# Fitting a minibinder to ORF079

How can a binder cover a patch of leucines and a tyrosine while also satisfying the charged side chains and exposed backbone beside it? This site on ORF079 poses that problem for a 79-residue helical minibinder. All structures and outcomes here reflect a prediction model's view of the interface, not laboratory measurements.

Target sequence: MPEDFKEFSVKVWRTNSNMTQQDVADKLGVTKQSVIRWEKDSTELKGLQLYALAKLFNTEVDYIKAKKI

Starting binder: MTKEEYIKKVKDSYEKLLKEYGFSPYGSSPAYEAVSFLADVAIDYVETYKKRGISDEELEEFLDEFIDWLASILKAANQ

A model of the two together, with the target as the first chain:
């Protein structure tokens, strides 16, 4: 298995998980607008949000497109 | 602080906030489920932060965000 991994946007991970933006918002206790912002501009993702999304989608932060500071 | 002390801080903060806003670990609600999920996220982060090269200062900022996020969820649900 190649060590190089593909990363996908939040939108791709969410849709592949068969979840709406509202579903993600409910699971994380945030507003739908927060999820919309994360999908439009990955620089809005902070450490906690990024790790929460990774756990929600059953993946690792390395596989989510984000500006990791 | 040690990793174990940070984990205790996460758990203590979680329990304290649940009590403060009147949520019971014996009941199930969307707010309780969200904060429980985020507590698990925070514990996983603390368990691995040194291996990831994350500083204590960065970890403390993460934990401040975690506490604020939990409080926000519980406050909204309590209204």
């Amino acid at each position: 298995m190649p060590e190089d991994f593909k990363e996908f946007s939040v939108k791709v991970w969410r849709t592949n998980s068969n979840m709406t933006q509202q579903d993600v918002a409910d699971k994380l206790g945030v507003t739908k607008q927060s999820v919309i912002r994360w999908e439009k501009d990955s620089t809005e993702l902070k450490g906690l949000q990024l790790y929460a999304l990774a756990k929600l989608f059953n993946t690792e932060v390395d596989y989510i497109k984000a500006k990791k500071i | 602080m040690t990793k174990e002390e940070y984990i205790k801080k996460v758990k203590d903060s979680y329990e304290k906030l649940l009590k403060e806003y009147g949520f019971s670990p014996y009941g199930s609600s969307p707010a309780y489920e969200a904060v429980s999920f985020l507590a698990d996220v925070a514990i996983d982060y603390v368990e691995t932060y040194k291996k990831r090269g994350i500083s204590d200062e960065e970890l403390e900022e993460f934990l401040d965000e975690f506490i604020d996020w939990l409080a926000s969820i519980l406050k909204a649900a309590n209204q």

Initially, binder helix 2 sets F37, V41 and Y45 against a surface formed by target L28, Y51, A52, K55 and L56. From helix 3, binder W69 and I73 reach the target loop around G29. Mutations always refer to the binder, and each mutant is made from and compared with the running best, beginning with this design.

## Mutant 1

Problem: What do A34->L, D40->L and F62->M do together?

Solution: Predicted binding is greatly reduced. Binder L34 rests on target L28, which alanine only grazed, but position 40 loses its light touch on target K55 and position 62 loses target G47. Binder F37 also leaves target L28 and L56. The leucine at 34 may displace it, though no single mutation can be blamed.

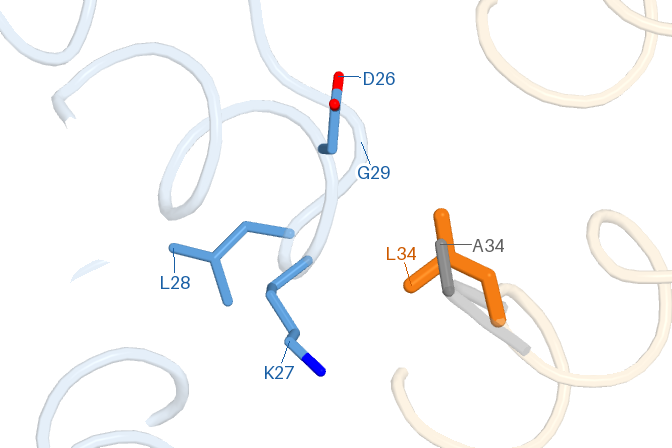
A34->L beside target D26, K27, L28 and G29, with the old side chain gray, the new one orange and target residues blue. Each close-up shows one of several predicted models, with close polar atoms joined by dashes; the discussion ignores those that don't recur across predictions.

## Mutant 2

Problem: How does the combination D44->E, T48->I and A76->R fare?

Solution: The predicted effect is positive, and all three enter the running best. The longer E44 keeps the salt bridge to target K55 and also lies against that lysine. Two previously idle binder positions reach the target: I48 brushes target Y51, and R76 hydrogen-bonds to the backbone of target G29. Binder R52 gains a salt bridge to target D62. Any of these could contribute.

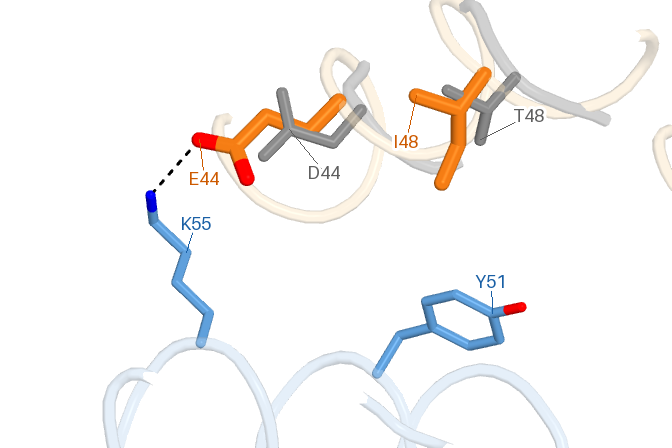
D44->E and T48->I with target Y51 and K55.

## Mutant 3

Problem: What follows from E44->W, Y45->L and F66->I?

Solution: Predicted binding is essentially unchanged, so the running best stays. Binder W44 trades the salt bridge for packing against target Y51 and K55, L45 still meets target Y51, and I66 presses more fully on target L48. Added nonpolar contact may offset the lost charge pair.

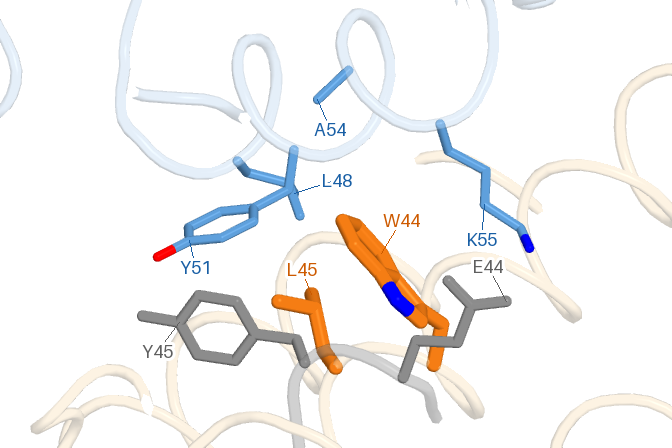
E44->W and Y45->L with target L48, Y51, A54 and K55.

## Mutant 4

Problem: How are E44->Y, I48->M and E65->W received?

Solution: The calculation strongly disfavors them. Binder Y44 abandons target K55 for target Y51 and a hydrogen bond to target E60, while M48 finds no lasting partner. Binder W65 lies against target L48 and Q49 but lacks the glutamate's hydrogen bond to the L48 backbone. Losing both original polar links may be the cost.

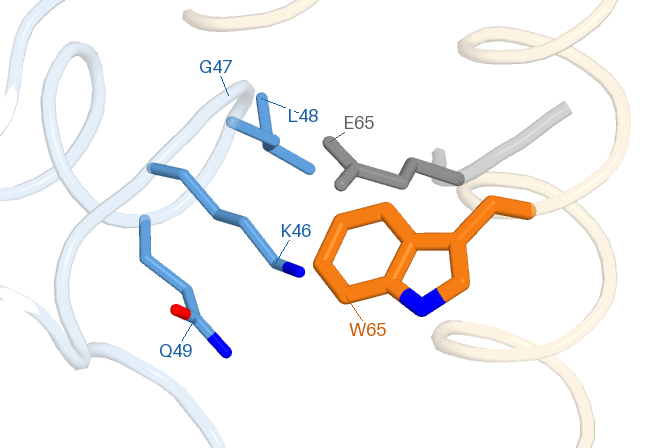
E65->W with target K46, G47, L48 and Q49.

## Mutant 5

Problem: What does A34->Y do alone?

Solution: It is predicted to be very harmful. The alanine skims target D26 through G29, and with tyrosine the binder can no longer be placed reliably. There is probably too little room for a large side chain, consistent with mutant 1.

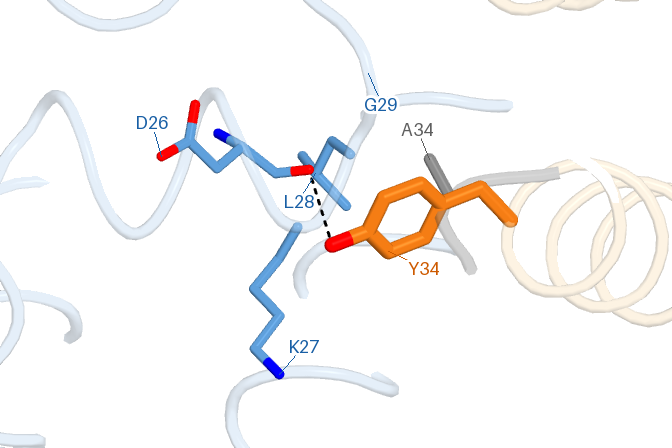
A34->Y beside target D26 through G29.

## Mutant 6

Problem: Does E33->N matter?

Solution: It is predicted to be harmless, but is not kept. Neither side chain holds a target contact, so this charge appears dispensable even though it sits on helix 2.

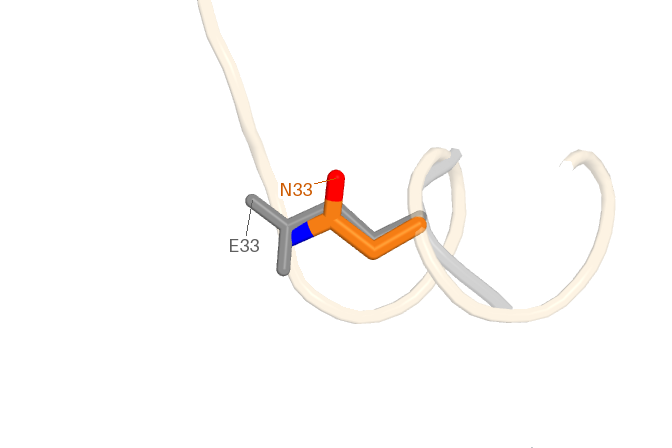
E33->N, with no target residue near enough to draw.

## Mutant 7

Problem: V41->I adds one carbon. What results?

Solution: The predicted effect is strongly negative. Valine nestles against target Y51, A52 and K55, whereas isoleucine exchanges Y51 for target L48. Binder F37 loses target A52, and binder E44 stops packing against target K55. The extra bulk seems to disturb a close fit.

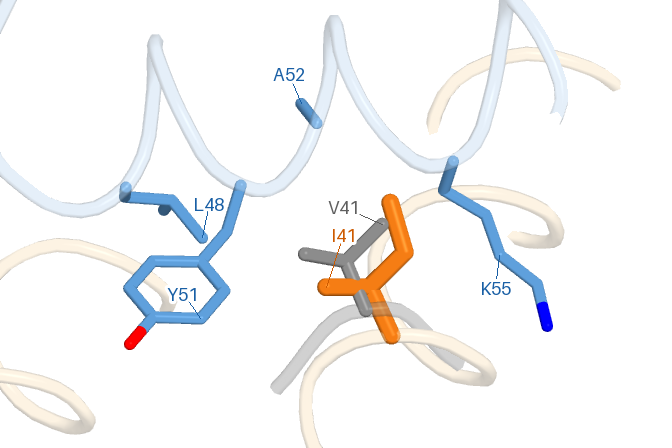
V41->I among target L48, Y51, A52 and K55.

## Mutant 8

Problem: What is the effect of E60->Q, on helix 3?

Solution: Predicted binding is about the same, and the running best stands. Neither the acid nor the amide engages the target, which probably explains the indifference.

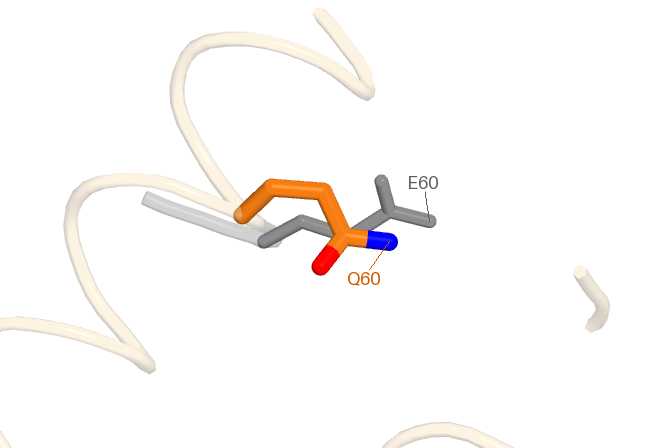
E60->Q, with no target residue within drawing range.

## Mutant 9

Problem: What happens when Y45->F removes a hydroxyl?

Solution: Predicted binding is improved, and F45 joins the running best. The ring keeps target Y51 and adds target L48, plausibly because a nonpolar tip suits a leucine neighbor. Binder L38 now meets target L28 and binder R52 hydrogen-bonds to target Y51, although binder F62 and W69 give up some packing.

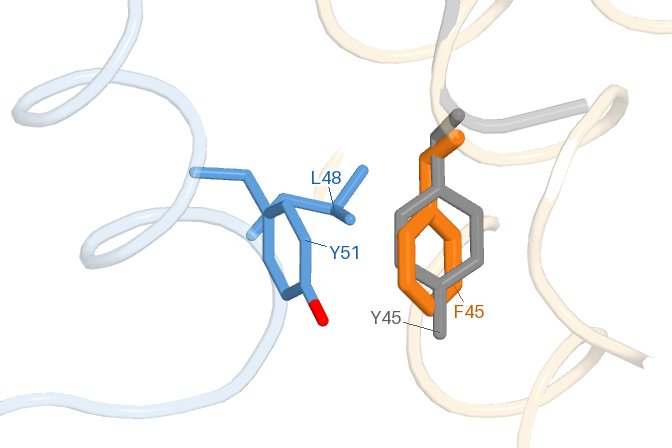
Y45->F with target L48 and Y51.

## Mutant 10

Problem: How does V41->L fare?

Solution: It is heavily disfavored by the calculation. Leucine touches the same target residues as valine, but its binder neighbors suffer: F37, L38 and E44 lose their packing on target A52, L28 and K55, respectively. A longer side chain may prop the surfaces apart.

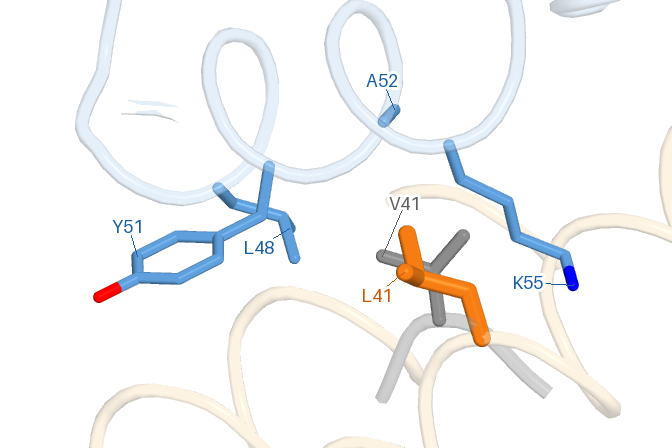
V41->L among target L48, Y51, A52 and K55.

## Mutant 11

Problem: What does K8->Q change?

Solution: The predicted effect is neutral, and the mutation is left behind. This helix 1 position has no stable contact with the target either way.

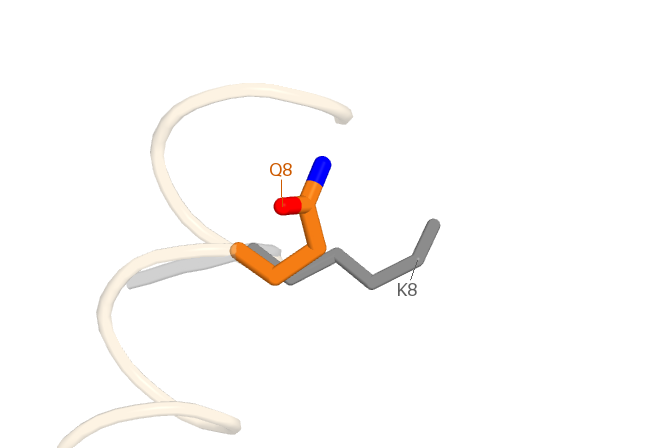
K8->Q, with no target residue close enough to show.

## Mutant 12

Problem: And D64->N, on helix 3?

Solution: Predicted binding is effectively unchanged, so D64 stays. Neither residue engages the target. Binder F37 slips off target A52, suggesting that this loss alone cannot explain mutants 7 and 10.

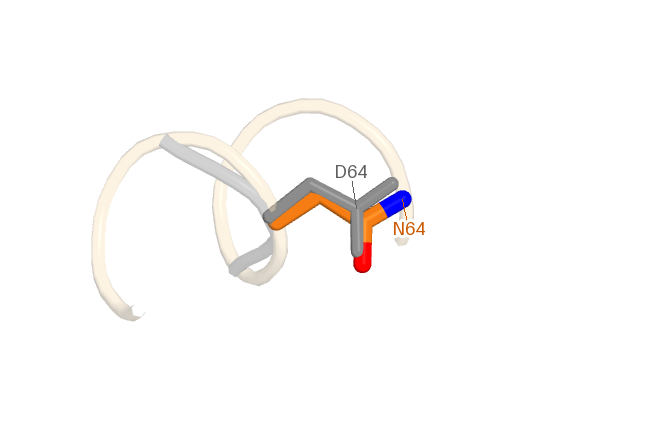
D64->N, with no target residue near enough to draw.

## Mutant 13

Problem: What comes of A42->W?

Solution: Predicted binding is sharply reduced. Tryptophan leans on target L48, which alanine hardly reached, and some packing appears elsewhere. However, binder L38 leaves target L28, and binder R52 loses its hydrogen bond to target Y51. The large ring may shift how helix 2 sits.

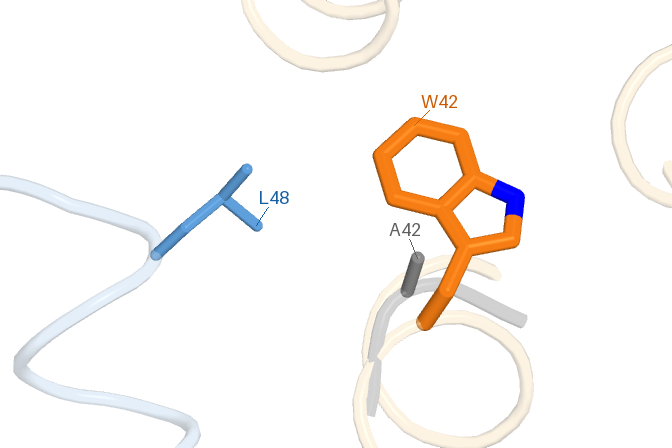
A42->W beside target L48.

## Mutant 14

Problem: V41->Q introduces an amide. With what effect?

Solution: The calculation strongly disfavors it. Where valine met target Y51, A52 and K55, glutamine yields no trustworthy arrangement of the complex. Its greater length and the cost of burying a polar group are both plausible causes.

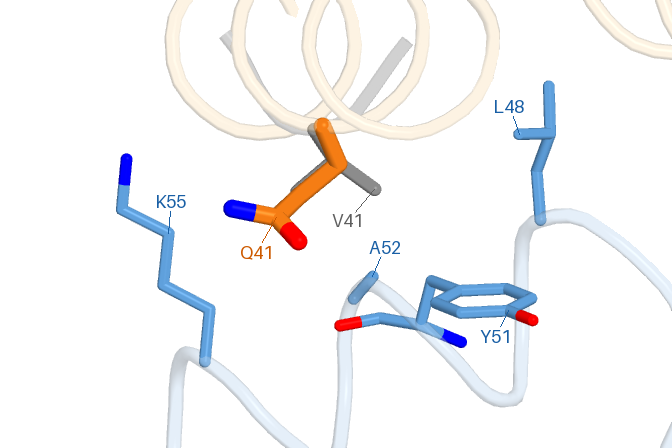
V41->Q with target L48, Y51, A52 and K55.

## Mutant 15

Problem: What about an acid, V41->E?

Solution: The predicted effect is severely negative. Pairing with target K55 might seem possible, but the model finds no dependable binding position. Glutamate is longer than valine and would probably have to shed water in a largely nonpolar spot.

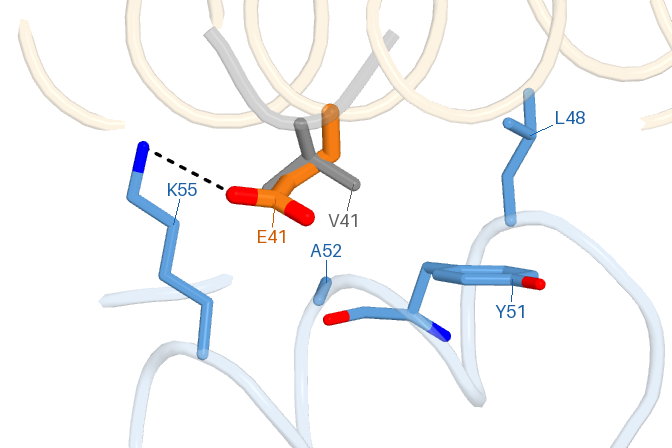
V41->E with target L48, Y51, A52 and K55.

## Mutant 16

Problem: How does R52->H compare?

Solution: Predicted binding is reduced. Arginine offers a hydrogen bond to target Y51 and a salt bridge to target D62, while histidine simply rests against target Y51 and V61. Shorter and mostly neutral, it apparently cannot replace those polar links.

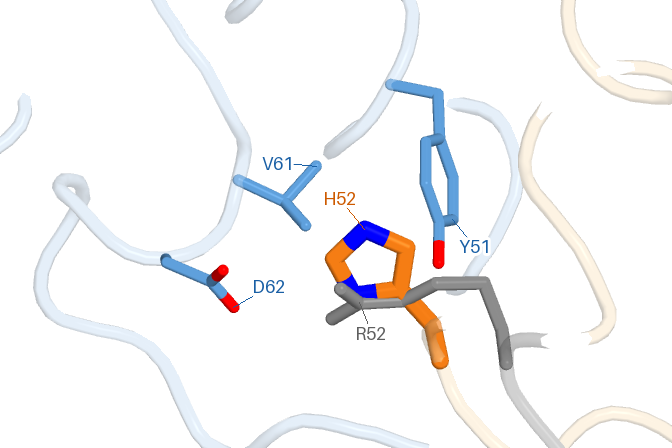
R52->H with target Y51, V61 and D62.

## Mutant 17

Problem: What do D12->E, F45->Y and I73->T do jointly?

Solution: They are predicted to be very harmful. Position 12 stays out of contact. Restoring Y45 forfeits target L48, while binder T73 keeps touching target G29 and adds a hydrogen bond to its backbone. Binder L38 and W69 both stop packing on target L28. Mutant 9 suggests that the reversal at 45 contributes, but the threonine's share is unknown.

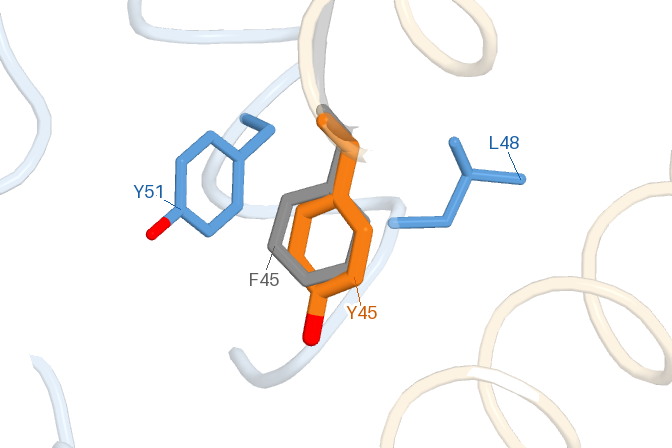
F45->Y with target L48 and Y51.

## Mutant 18

Problem: What is the consequence of F37->P?

Solution: Predicted binding is greatly reduced. Phenylalanine spans target L28, A52, K55 and L56, and with proline no convincing complex emerges. Proline both removes the ring and tends to break helices, so either could be responsible.

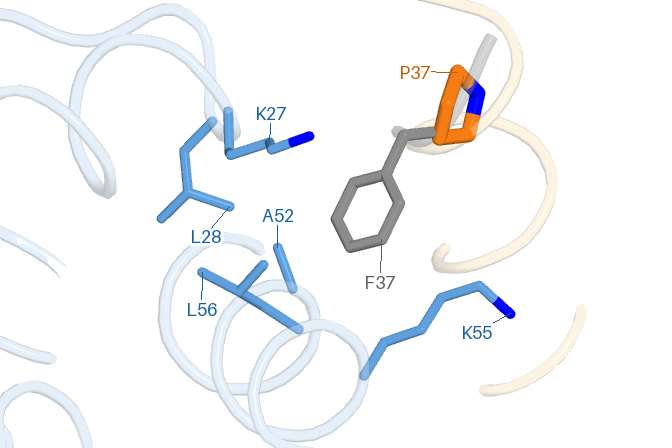
F37->P with target K27, L28, A52, K55 and L56.

## Mutant 19

Problem: What does the reversal E44->D do?

Solution: It is predicted to be harmless, and E44 remains. Aspartate keeps the salt bridge to target K55 without the extra packing. This suggests that mutant 2 owed more to T48->I, A76->R or both.

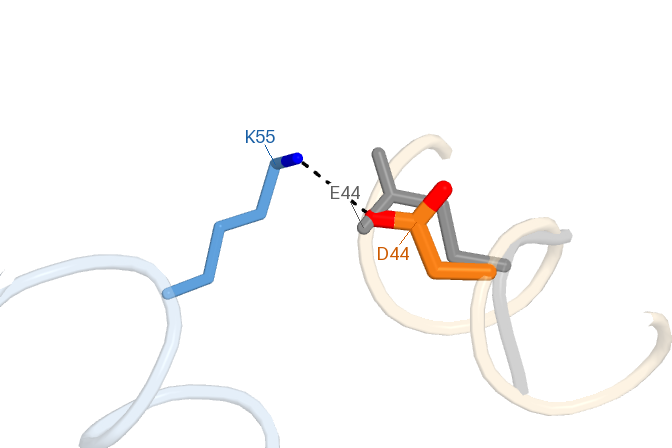
E44->D beside target K55.

## What the target wants

The overall best is mutant 9, carrying D44->E, Y45->F, T48->I and A76->R. Its predicted binding is greatly improved over the start, and its interface is modelled with confidence.

Final binder: MTKEEYIKKVKDSYEKLLKEYGFSPYGSSPAYEAVSFLADVAIEFVEIYKKRGISDEELEEFLDEFIDWLASILKRANQ

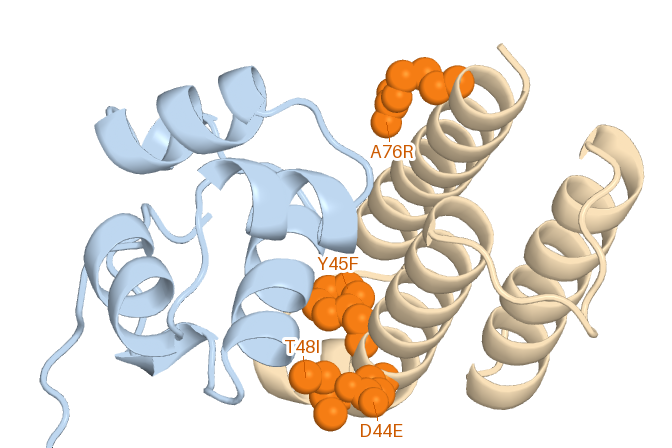
The final complex, with the target pale blue, the binder pale orange and side chains that differ from the start as orange spheres.

The predictions favor a closely fitted nonpolar face on binder helix 2: F37 across target L28, A52 and L56, L38 on target L28, valine at 41, and phenylalanine rather than tyrosine at 45. Around it, they favor arginine at 52 for target Y51 and D62, and accept either acid at 44 for target K55.

On helix 3, the favored design sets F62 and F66 against target G47 and L48, and I73 against target G29. Binder W69 and R76 hydrogen-bond to the backbone of target L28 and G29, respectively. None of these positions is tested by a single mutation, so their preferences are less certain.

The predictions disfavor bulky residues at binder positions 34 and 42, larger or polar replacements for V41, and proline at 37. Neutralizing the charge at binder position 8, 33, 60 or 64 makes little computed difference.